# An antibody Fv against Cupin

Cupin target sequence: MSPFIHTDQIESKTLFPGFHARMVHTDGLTIAHFRIEKGCILPLHDHPHEQVSNIIEGTLELTVGEETLACTPGTVVTIPGNTPHSAVALTDCYVIDIFRPVREDYR

Starting Fv, numbered sequentially along each chain: VH: QVQLVQSGAEVKKPGASVKVSCKASGYTIILYSMHWVRQAPGQGLEWMGRILPFDGSTKYAPRLQDRVTMTRDTSTSTVYMELSSLRSEDTAVYYCARRVQGEGFDYWGQGTTVTVSS VL: DVVMTQSPLSLPVTLGQPASISCKSSQSLLNRNGVTVLHWFQQRPGQSPRRLIYKVSNRASGVPDRFSGSGSGTDFTLKISRVEAEDVGVYYCMQSLDFVATFGQGTRLEIK

The predicted pose of the binder on its target:
Amino acid sequence: MSPFIHTDQIESKTLFPGFHARMVHTDGLTIAHFRIEKGCILPLHDHPHEQVSNIIEGTLELTVGEETLACTPGTVVTIPGNTPHSAVALTDCYVIDIFRPVREDYR
Amino acid sequence: QVQLVQSGAEVKKPGASVKVSCKASGYTIILYSMHWVRQAPGQGLEWMGRILPFDGSTKYAPRLQDRVTMTRDTSTSTVYMELSSLRSEDTAVYYCARRVQGEGFDYWGQGTTVTVSS
Amino acid sequence: DVVMTQSPLSLPVTLGQPASISCKSSQSLLNRNGVTVLHWFQQRPGQSPRRLIYKVSNRASGVPDRFSGSGSGTDFTLKISRVEAEDVGVYYCMQSLDFVATFGQGTRLEIK
């Protein structure tokens, strides 16, 4: 099996309305390439996984715990496990999320 | 306008359980956490825990963790708090409160008096 | 285990005079982004608490400008510039660091 994976060859899954992900799972990580539609909201939730969100395109308003930022391209957001967070896409967004451990619920 | 309307007063015997409801209106409940706070007669406010209505995720005060259960029904915009194995020290007014991230509790329910007596 | 300590616990005040309530936390309430998560609530007799001040110094909607909050780190103050009869009640500080709420003991404000 090739270690090289092009995300165009991965099936997109809609995890929540307007949140479309193409995902790669390793032994220790899940990497999710999100395309997020303008105006869509991911309501306040948490999970045990540590998450790192990388804003590649667009502006995503992200609330982590008590803090909110309209995140622009180049913003890296670290979200400790079991930390409530929510998001609002102010534009169409492209975001790469990394989870540790593997998000088995995304498989 | 935002309103939090709680169920009516309850009288319970030690060892029983109580389930208090909090019906929300005037906003989309899955966008905000809901917290429960109680106040024993003549005492201060005690945080009991919170629920995230979107996914039902809960976090409870360690002192109450083994006796409290919080649930929700998003179709009726209602959250619930159930306290089991009641003791006389559980006699209190129980409040639900909506939290705005970073801004504390902006709306409170009217309170539900629970009296635990033999 | 953040402990919130209020003083005084009982505060008799003459109408029209200023009042000041102190709240001290056992640890800093400043988060990584420089936001201090300290809030004040008023509970009038027989009523639910209501929010007065959030994030140290921001007045909630409908709160008169005679109420003000200040402080940083571990030391915080609520002031009422001129006490009115409707201000009778119990005042609580609350911290919300780490998604847990912790209240001070309360300060009962009375008109003497």

All structures and binding effects described here were computed, not measured.

## The contacts with target D46 and E66

The first candidate combined R to H at VH position 50 with G to H at VH position 102, and it ranked far lower than the starting design. VH R50 had formed a salt bridge with target D46, and the VH G102 backbone had hydrogen-bonded to target E66. The mutant could not be placed reliably on the target, so either mutation might have been responsible.

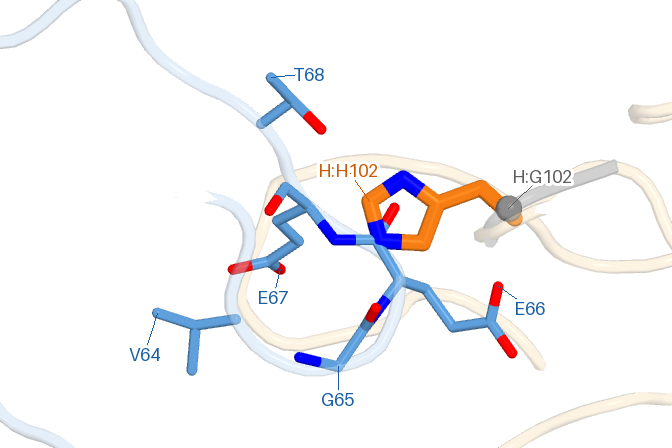
G to H at VH position 102, overlaid on the earlier pose near target E66, with the old residue gray, the new orange and the target blue. Throughout, dashed lines are the polar contacts of just the one model drawn; the discussion ignores those that don't recur across predictions.

V to I at VL position 37, paired with L to V at VL position 97, was computed to be favorable, and both entered the working design. The contacts did not explain the gain: VL V37 had packed against target E66, the isoleucine only grazed it, and neither residue at position 97 held a persistent contact.

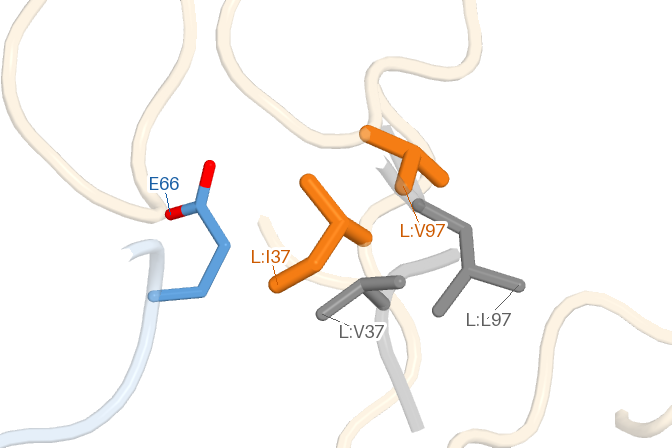
V to I at VL position 37 and L to V at VL position 97, with target E66.

## CDR-H2 and its neighboring loops

The next candidate carried F to I at VH position 54, Q to R at VH position 101 and D to H at VL position 98. It was predicted to bind much worse than the working design. VH F54 had covered target F16, L42, P43 and H45, while VH Q101 had lain against target T63 and E66 and hydrogen-bonded to the G65 backbone. VL D98 had made no lasting contact. With no dependable pose, the VH mutations were only the likelier suspects.

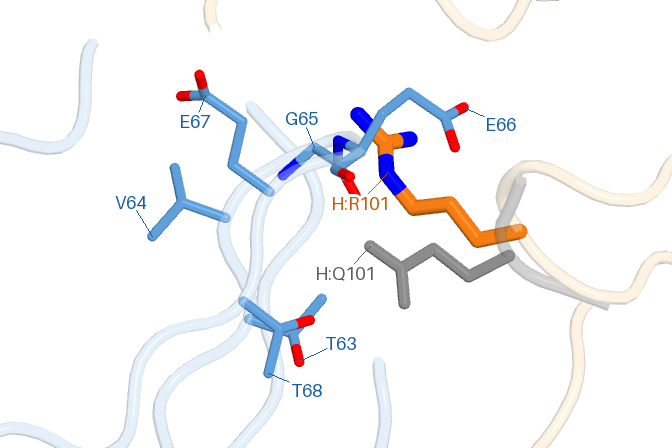
Q to R at VH position 101, overlaid on the earlier pose beside target T63, G65 and E66.

F to M at VH position 54, S to N at VH position 57 and G to S at VH position 102 together ranked far lower. This set altered the aromatic ring on the target F16 patch, the hydroxyl bonded to target D46 and the glycine whose backbone reached target E66. No convincing complex emerged to show which mattered most.

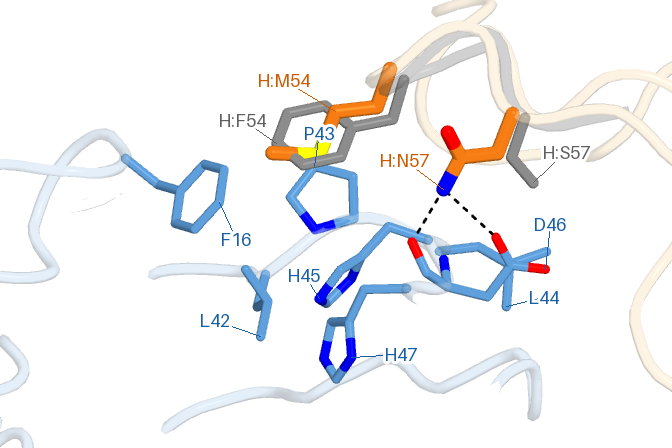
F to M at VH position 54 and S to N at VH position 57, near target F16, P43 and D46.

Combining R to N at VH position 50 with F to W at VH position 54 was computed to be strongly unfavorable. The asparagine lost the salt bridge to target D46, and the tryptophan kept target F16 and P43 but gave up L42 and H45. VH L52 also came away from target D46 and P84. New contacts, including VH L31 with target I41 and VL R32 with target P80, suggested that the Fv had shifted.

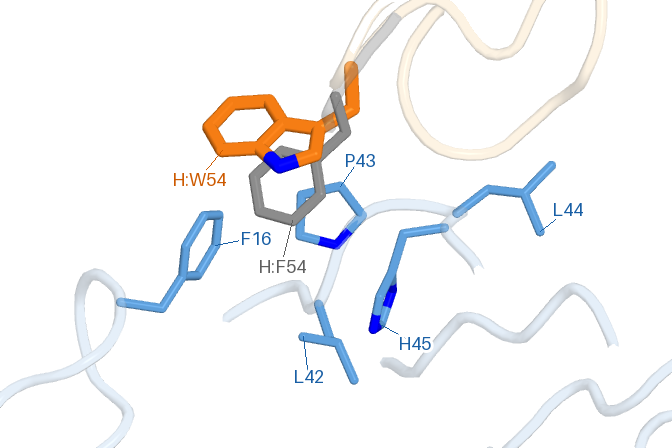
F to W at VH position 54, with target F16 and L42 through H45.

A candidate with S to I at VH position 33, R to N at VH position 50 and L to I at VH position 52 ranked far lower. VH S33 had just brushed target L44, and VH L52 had nestled among target L44, H45, D46 and P84. The new pose was uncertain, leaving both the loss of arginine's charge and the altered packing as plausible causes.

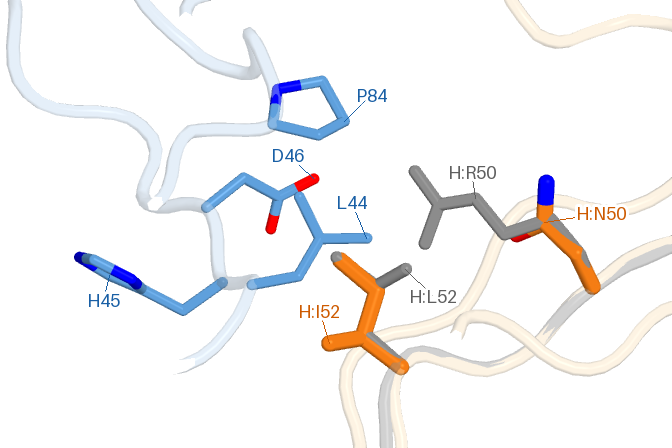
L to I at VH position 52 and R to N at VH position 50, overlaid on the earlier pose near target L44, D46 and P84.

With F to L at VH position 54, D to G at VH position 55 and R to F at VH position 99, the Fv was predicted to bind worse. The leucine retained target F16, P43 and H45 but missed L42, and the glycine gave up the aspartate's contacts with target H45 and D46. At position 99, a salt bridge to target E66 became a glancing touch. An apolar ring is a poor partner for a carboxylate, although its share of the loss was not isolated.

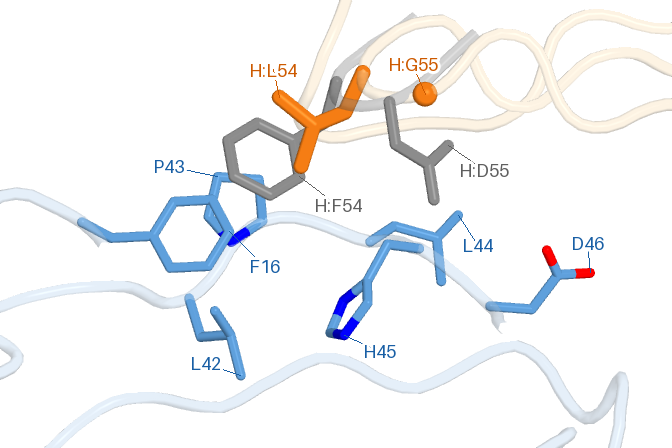
F to L at VH position 54 and D to G at VH position 55, near target F16, H45 and D46.

On its own, R to T at VH position 50 was computed to be highly unfavorable. Threonine is short and neutral, so it could not reproduce the salt bridge to target D46, and no reliable pose remained. Taken with the histidine and asparagine candidates, this suggested that arginine's reach and charge anchored the interface.

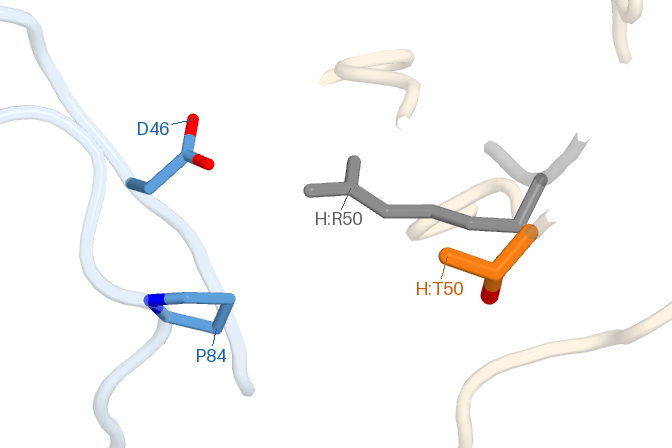
R to T at VH position 50, with target D46 and P84.

S to G at VH position 33 plus L to I at VH position 52 ranked lower. The glycine skimmed target L44 much as serine had, while the isoleucine held target L44 and P84 but lost H45 and D46. Branching closer to the backbone may have fitted this surface less well. Contacts also moved elsewhere: VL F99 left target G65, and VL N31 gained a hydrogen bond to target E67.

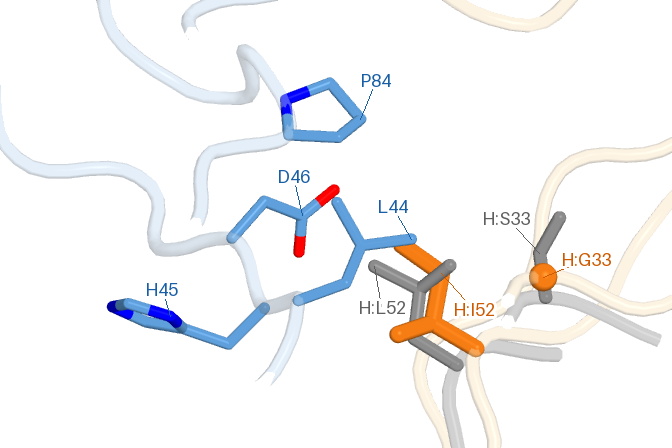
L to I at VH position 52 and S to G at VH position 33, near target L44, H45, D46 and P84.

## CDR-L3 and CDR-H3 around target E66

L to I at VH position 52, D to E at VH position 55 and F to W at VL position 99 left the ranking essentially unchanged, and none was kept. The isoleucine again lost target H45 and D46, which the glutamate scarcely reached. The tryptophan kept target G65 and P84 and exchanged L44 for E66 and T83. Its broader ring may have offset the thinner CDR-H2 packing.

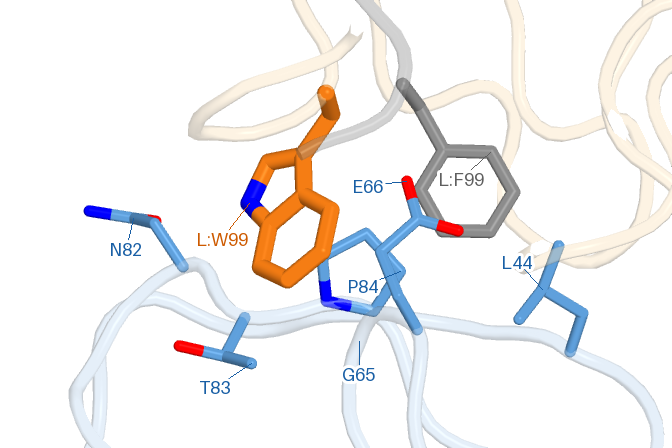
F to W at VL position 99, among target L44, G65, E66, T83 and P84.

S to G at VH position 57 with R to H at VH position 99 was predicted to bind about as well as the working design, which stayed in place. The serine's hydrogen bond to target D46 and the arginine's salt bridge to target E66 both dwindled to marginal contacts. However, VL S96 picked up a hydrogen bond to E66 and VH Q101 moved from that glutamate to target L44, perhaps compensating.

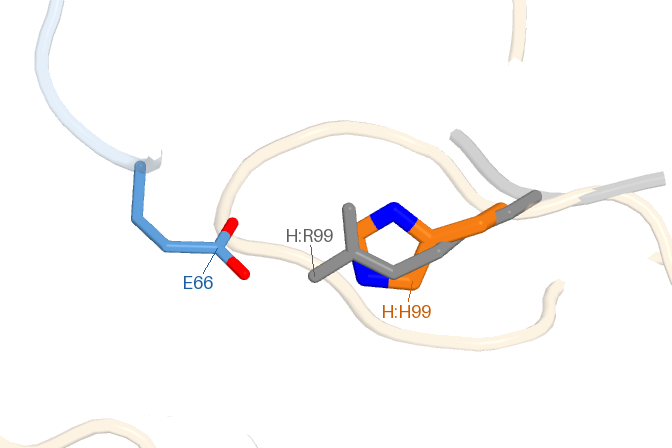
R to H at VH position 99, beside target E66.

The single mutation S to T at VL position 96 was computed to be neutral and was not carried forward. The threonine hydrogen-bonded to target E66, where serine had made no consistent contact. The bond brought no evident benefit, possibly because it merely replaced bonds to water.

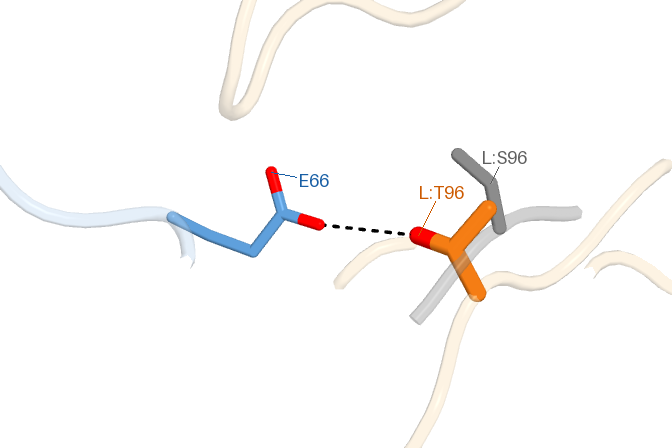
S to T at VL position 96, beside target E66.

## The VH loops around target P43 and L44

F to E at VH position 54, tested alone, ranked far lower. The phenyl ring had rested on the largely apolar surface of target F16, L42, P43 and H45, and the glutamate mutant had no well-defined pose. Burying a carboxylate there would probably be costly, on top of losing the ring's packing.

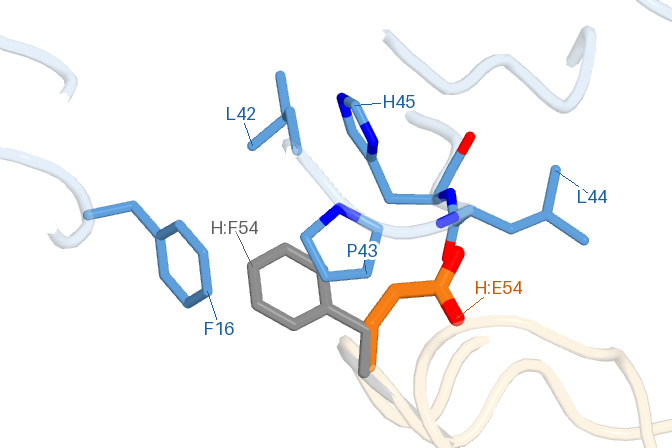
F to E at VH position 54, overlaid on the earlier pose near target F16, L42, P43 and H45.

Pairing I to L at VH position 30 with R to M at VH position 99 gave a candidate predicted to bind worse. The leucine still lay against target P43 and added a main-chain hydrogen bond with target L44. The methionine lost hold of target E66, and the VH G102 hydrogen bond to that residue vanished too. Stripping polar partners from the glutamate seemed the likelier cause.

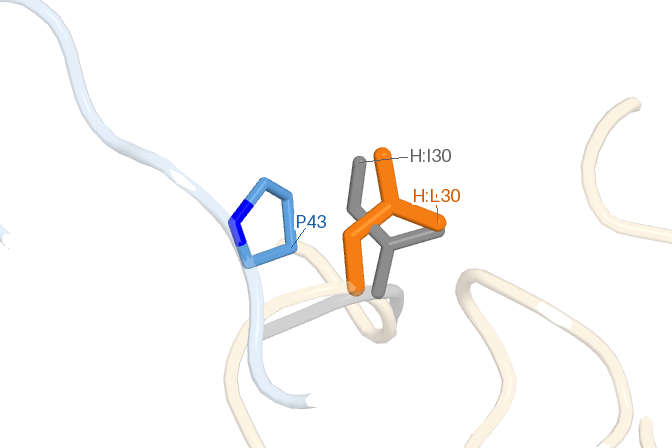
I to L at VH position 30, beside target P43.

By itself, S to I at VH position 33 was computed to be very unfavorable. Serine had made only light contact with target L44, yet with isoleucine the complex could no longer be modelled with confidence. The site probably had little room for a bulky, branched side chain, so a faint contact did not necessarily mean spare space.

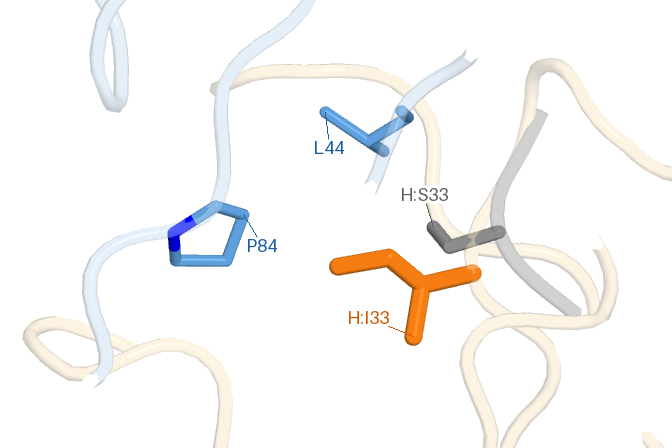
S to I at VH position 33, near target L44 and P84.

S to V at VH position 33 together with Q to H at VH position 101 also ranked far lower. No trustworthy pose was obtained. Valine branches like isoleucine and may have crowded the same site, while histidine may have failed to reproduce glutamine's fit against target T63 and the G65 backbone.

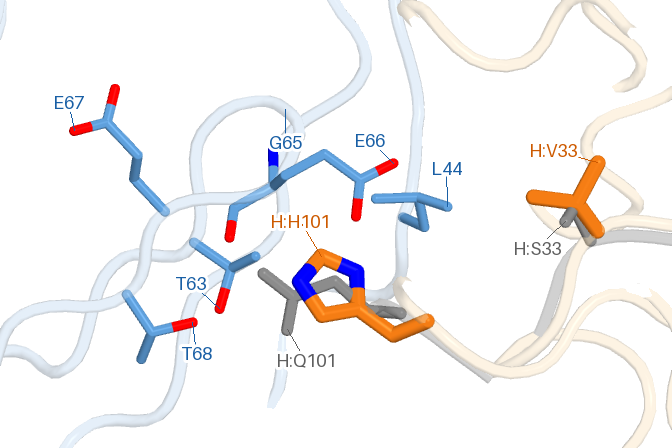
Q to H at VH position 101 and S to V at VH position 33, near target L44, T63 and G65.

## The acidic pair, target E66 and E67

R to K at VH position 99 was predicted to bind better and joined the working design. Lysine preserved the salt bridge to target E66, while VH Q101 shifted its packing from target E66 to L44 and VL F99 gained target T83. The more compact charged group may have satisfied the glutamate while letting its neighbors settle.

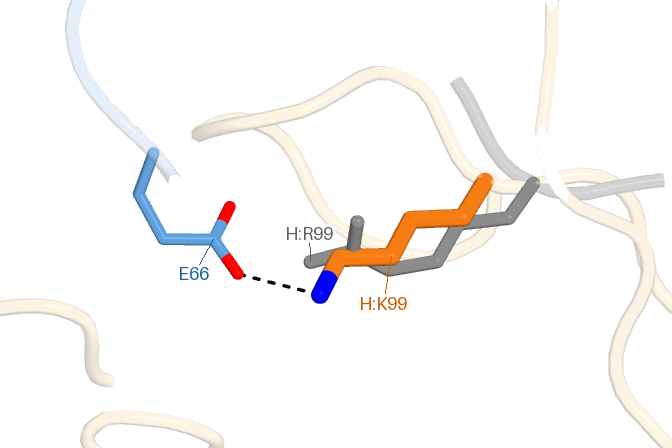
R to K at VH position 99, beside target E66.

D to G at VH position 55, N to L at VL position 31 and S to T at VL position 96 together ranked higher than the lysine-bearing working design, and all were kept. The glycine gave up contact with target H45 and a hydrogen bond to the D46 backbone, but removed a negative charge close to that aspartate. VL L31 traded a hydrogen bond to target E67 for packing along E66 and E67. VL S96 was by then already bonded to target E66, and threonine maintained the bond. Reduced repulsion and added packing were both plausible contributors, though neither was isolated.

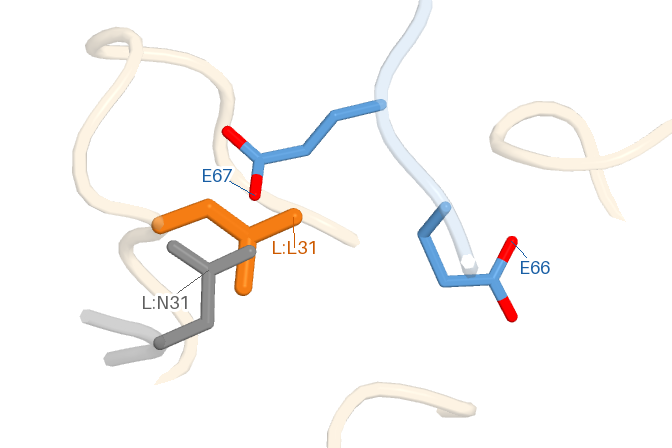
N to L at VL position 31, with target E66 and E67.

## The whole interface

The best design ranked far higher than the start and had a confidently predicted interface. It carried G55 and K99 in VH, and L31, I37, T96 and V97 in VL.

Final sequence: VH: QVQLVQSGAEVKKPGASVKVSCKASGYTIILYSMHWVRQAPGQGLEWMGRILPFGGSTKYAPRLQDRVTMTRDTSTSTVYMELSSLRSEDTAVYYCARKVQGEGFDYWGQGTTVTVSS VL: DVVMTQSPLSLPVTLGQPASISCKSSQSLLLRNGVTILHWFQQRPGQSPRRLIYKVSNRASGVPDRFSGSGSGTDFTLKISRVEAEDVGVYYCMQTVDFVATFGQGTRLEIK

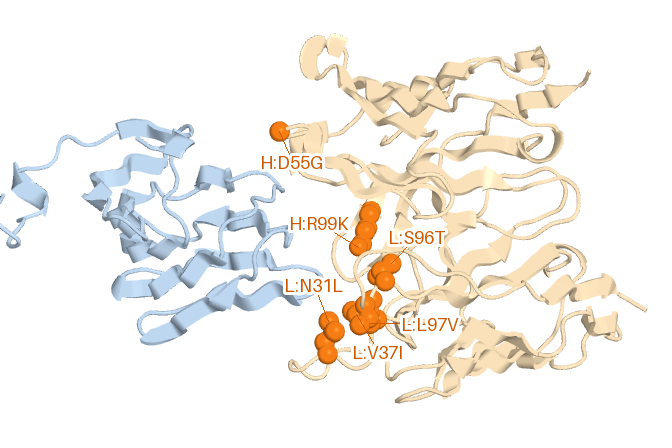
The final complex, with the target pale blue, the Fv pale orange and the side chains that differ from the start as orange spheres.

The predictions favored a binder that paired two target carboxylates with positive charges and covered the nearby apolar surface. At target D46, they favored arginine at VH position 50, and no replacement tried there held up. At target E66, lysine did best at VH position 99, supported by the VH G102 backbone and a hydroxyl at VL position 96. Histidine at VH position 99 was tolerated in one combination, whereas candidates with phenylalanine or methionine ranked lower.

For packing, the predictions favored VH F54 on target F16, P43 and H45, VH L52 against target L44 through D46 and P84, and a small serine at VH position 33. The best design also had an aromatic residue at VL position 99, aliphatic side chains at VL positions 31 and 37, and no acid at VH position 55. The clearest things to avoid were losing the arginine at VH position 50, placing an acid at VH position 54 and adding branched bulk at VH position 33. Keeping VH Q101 and G102 also looked prudent, although they were only ever mutated alongside other residues.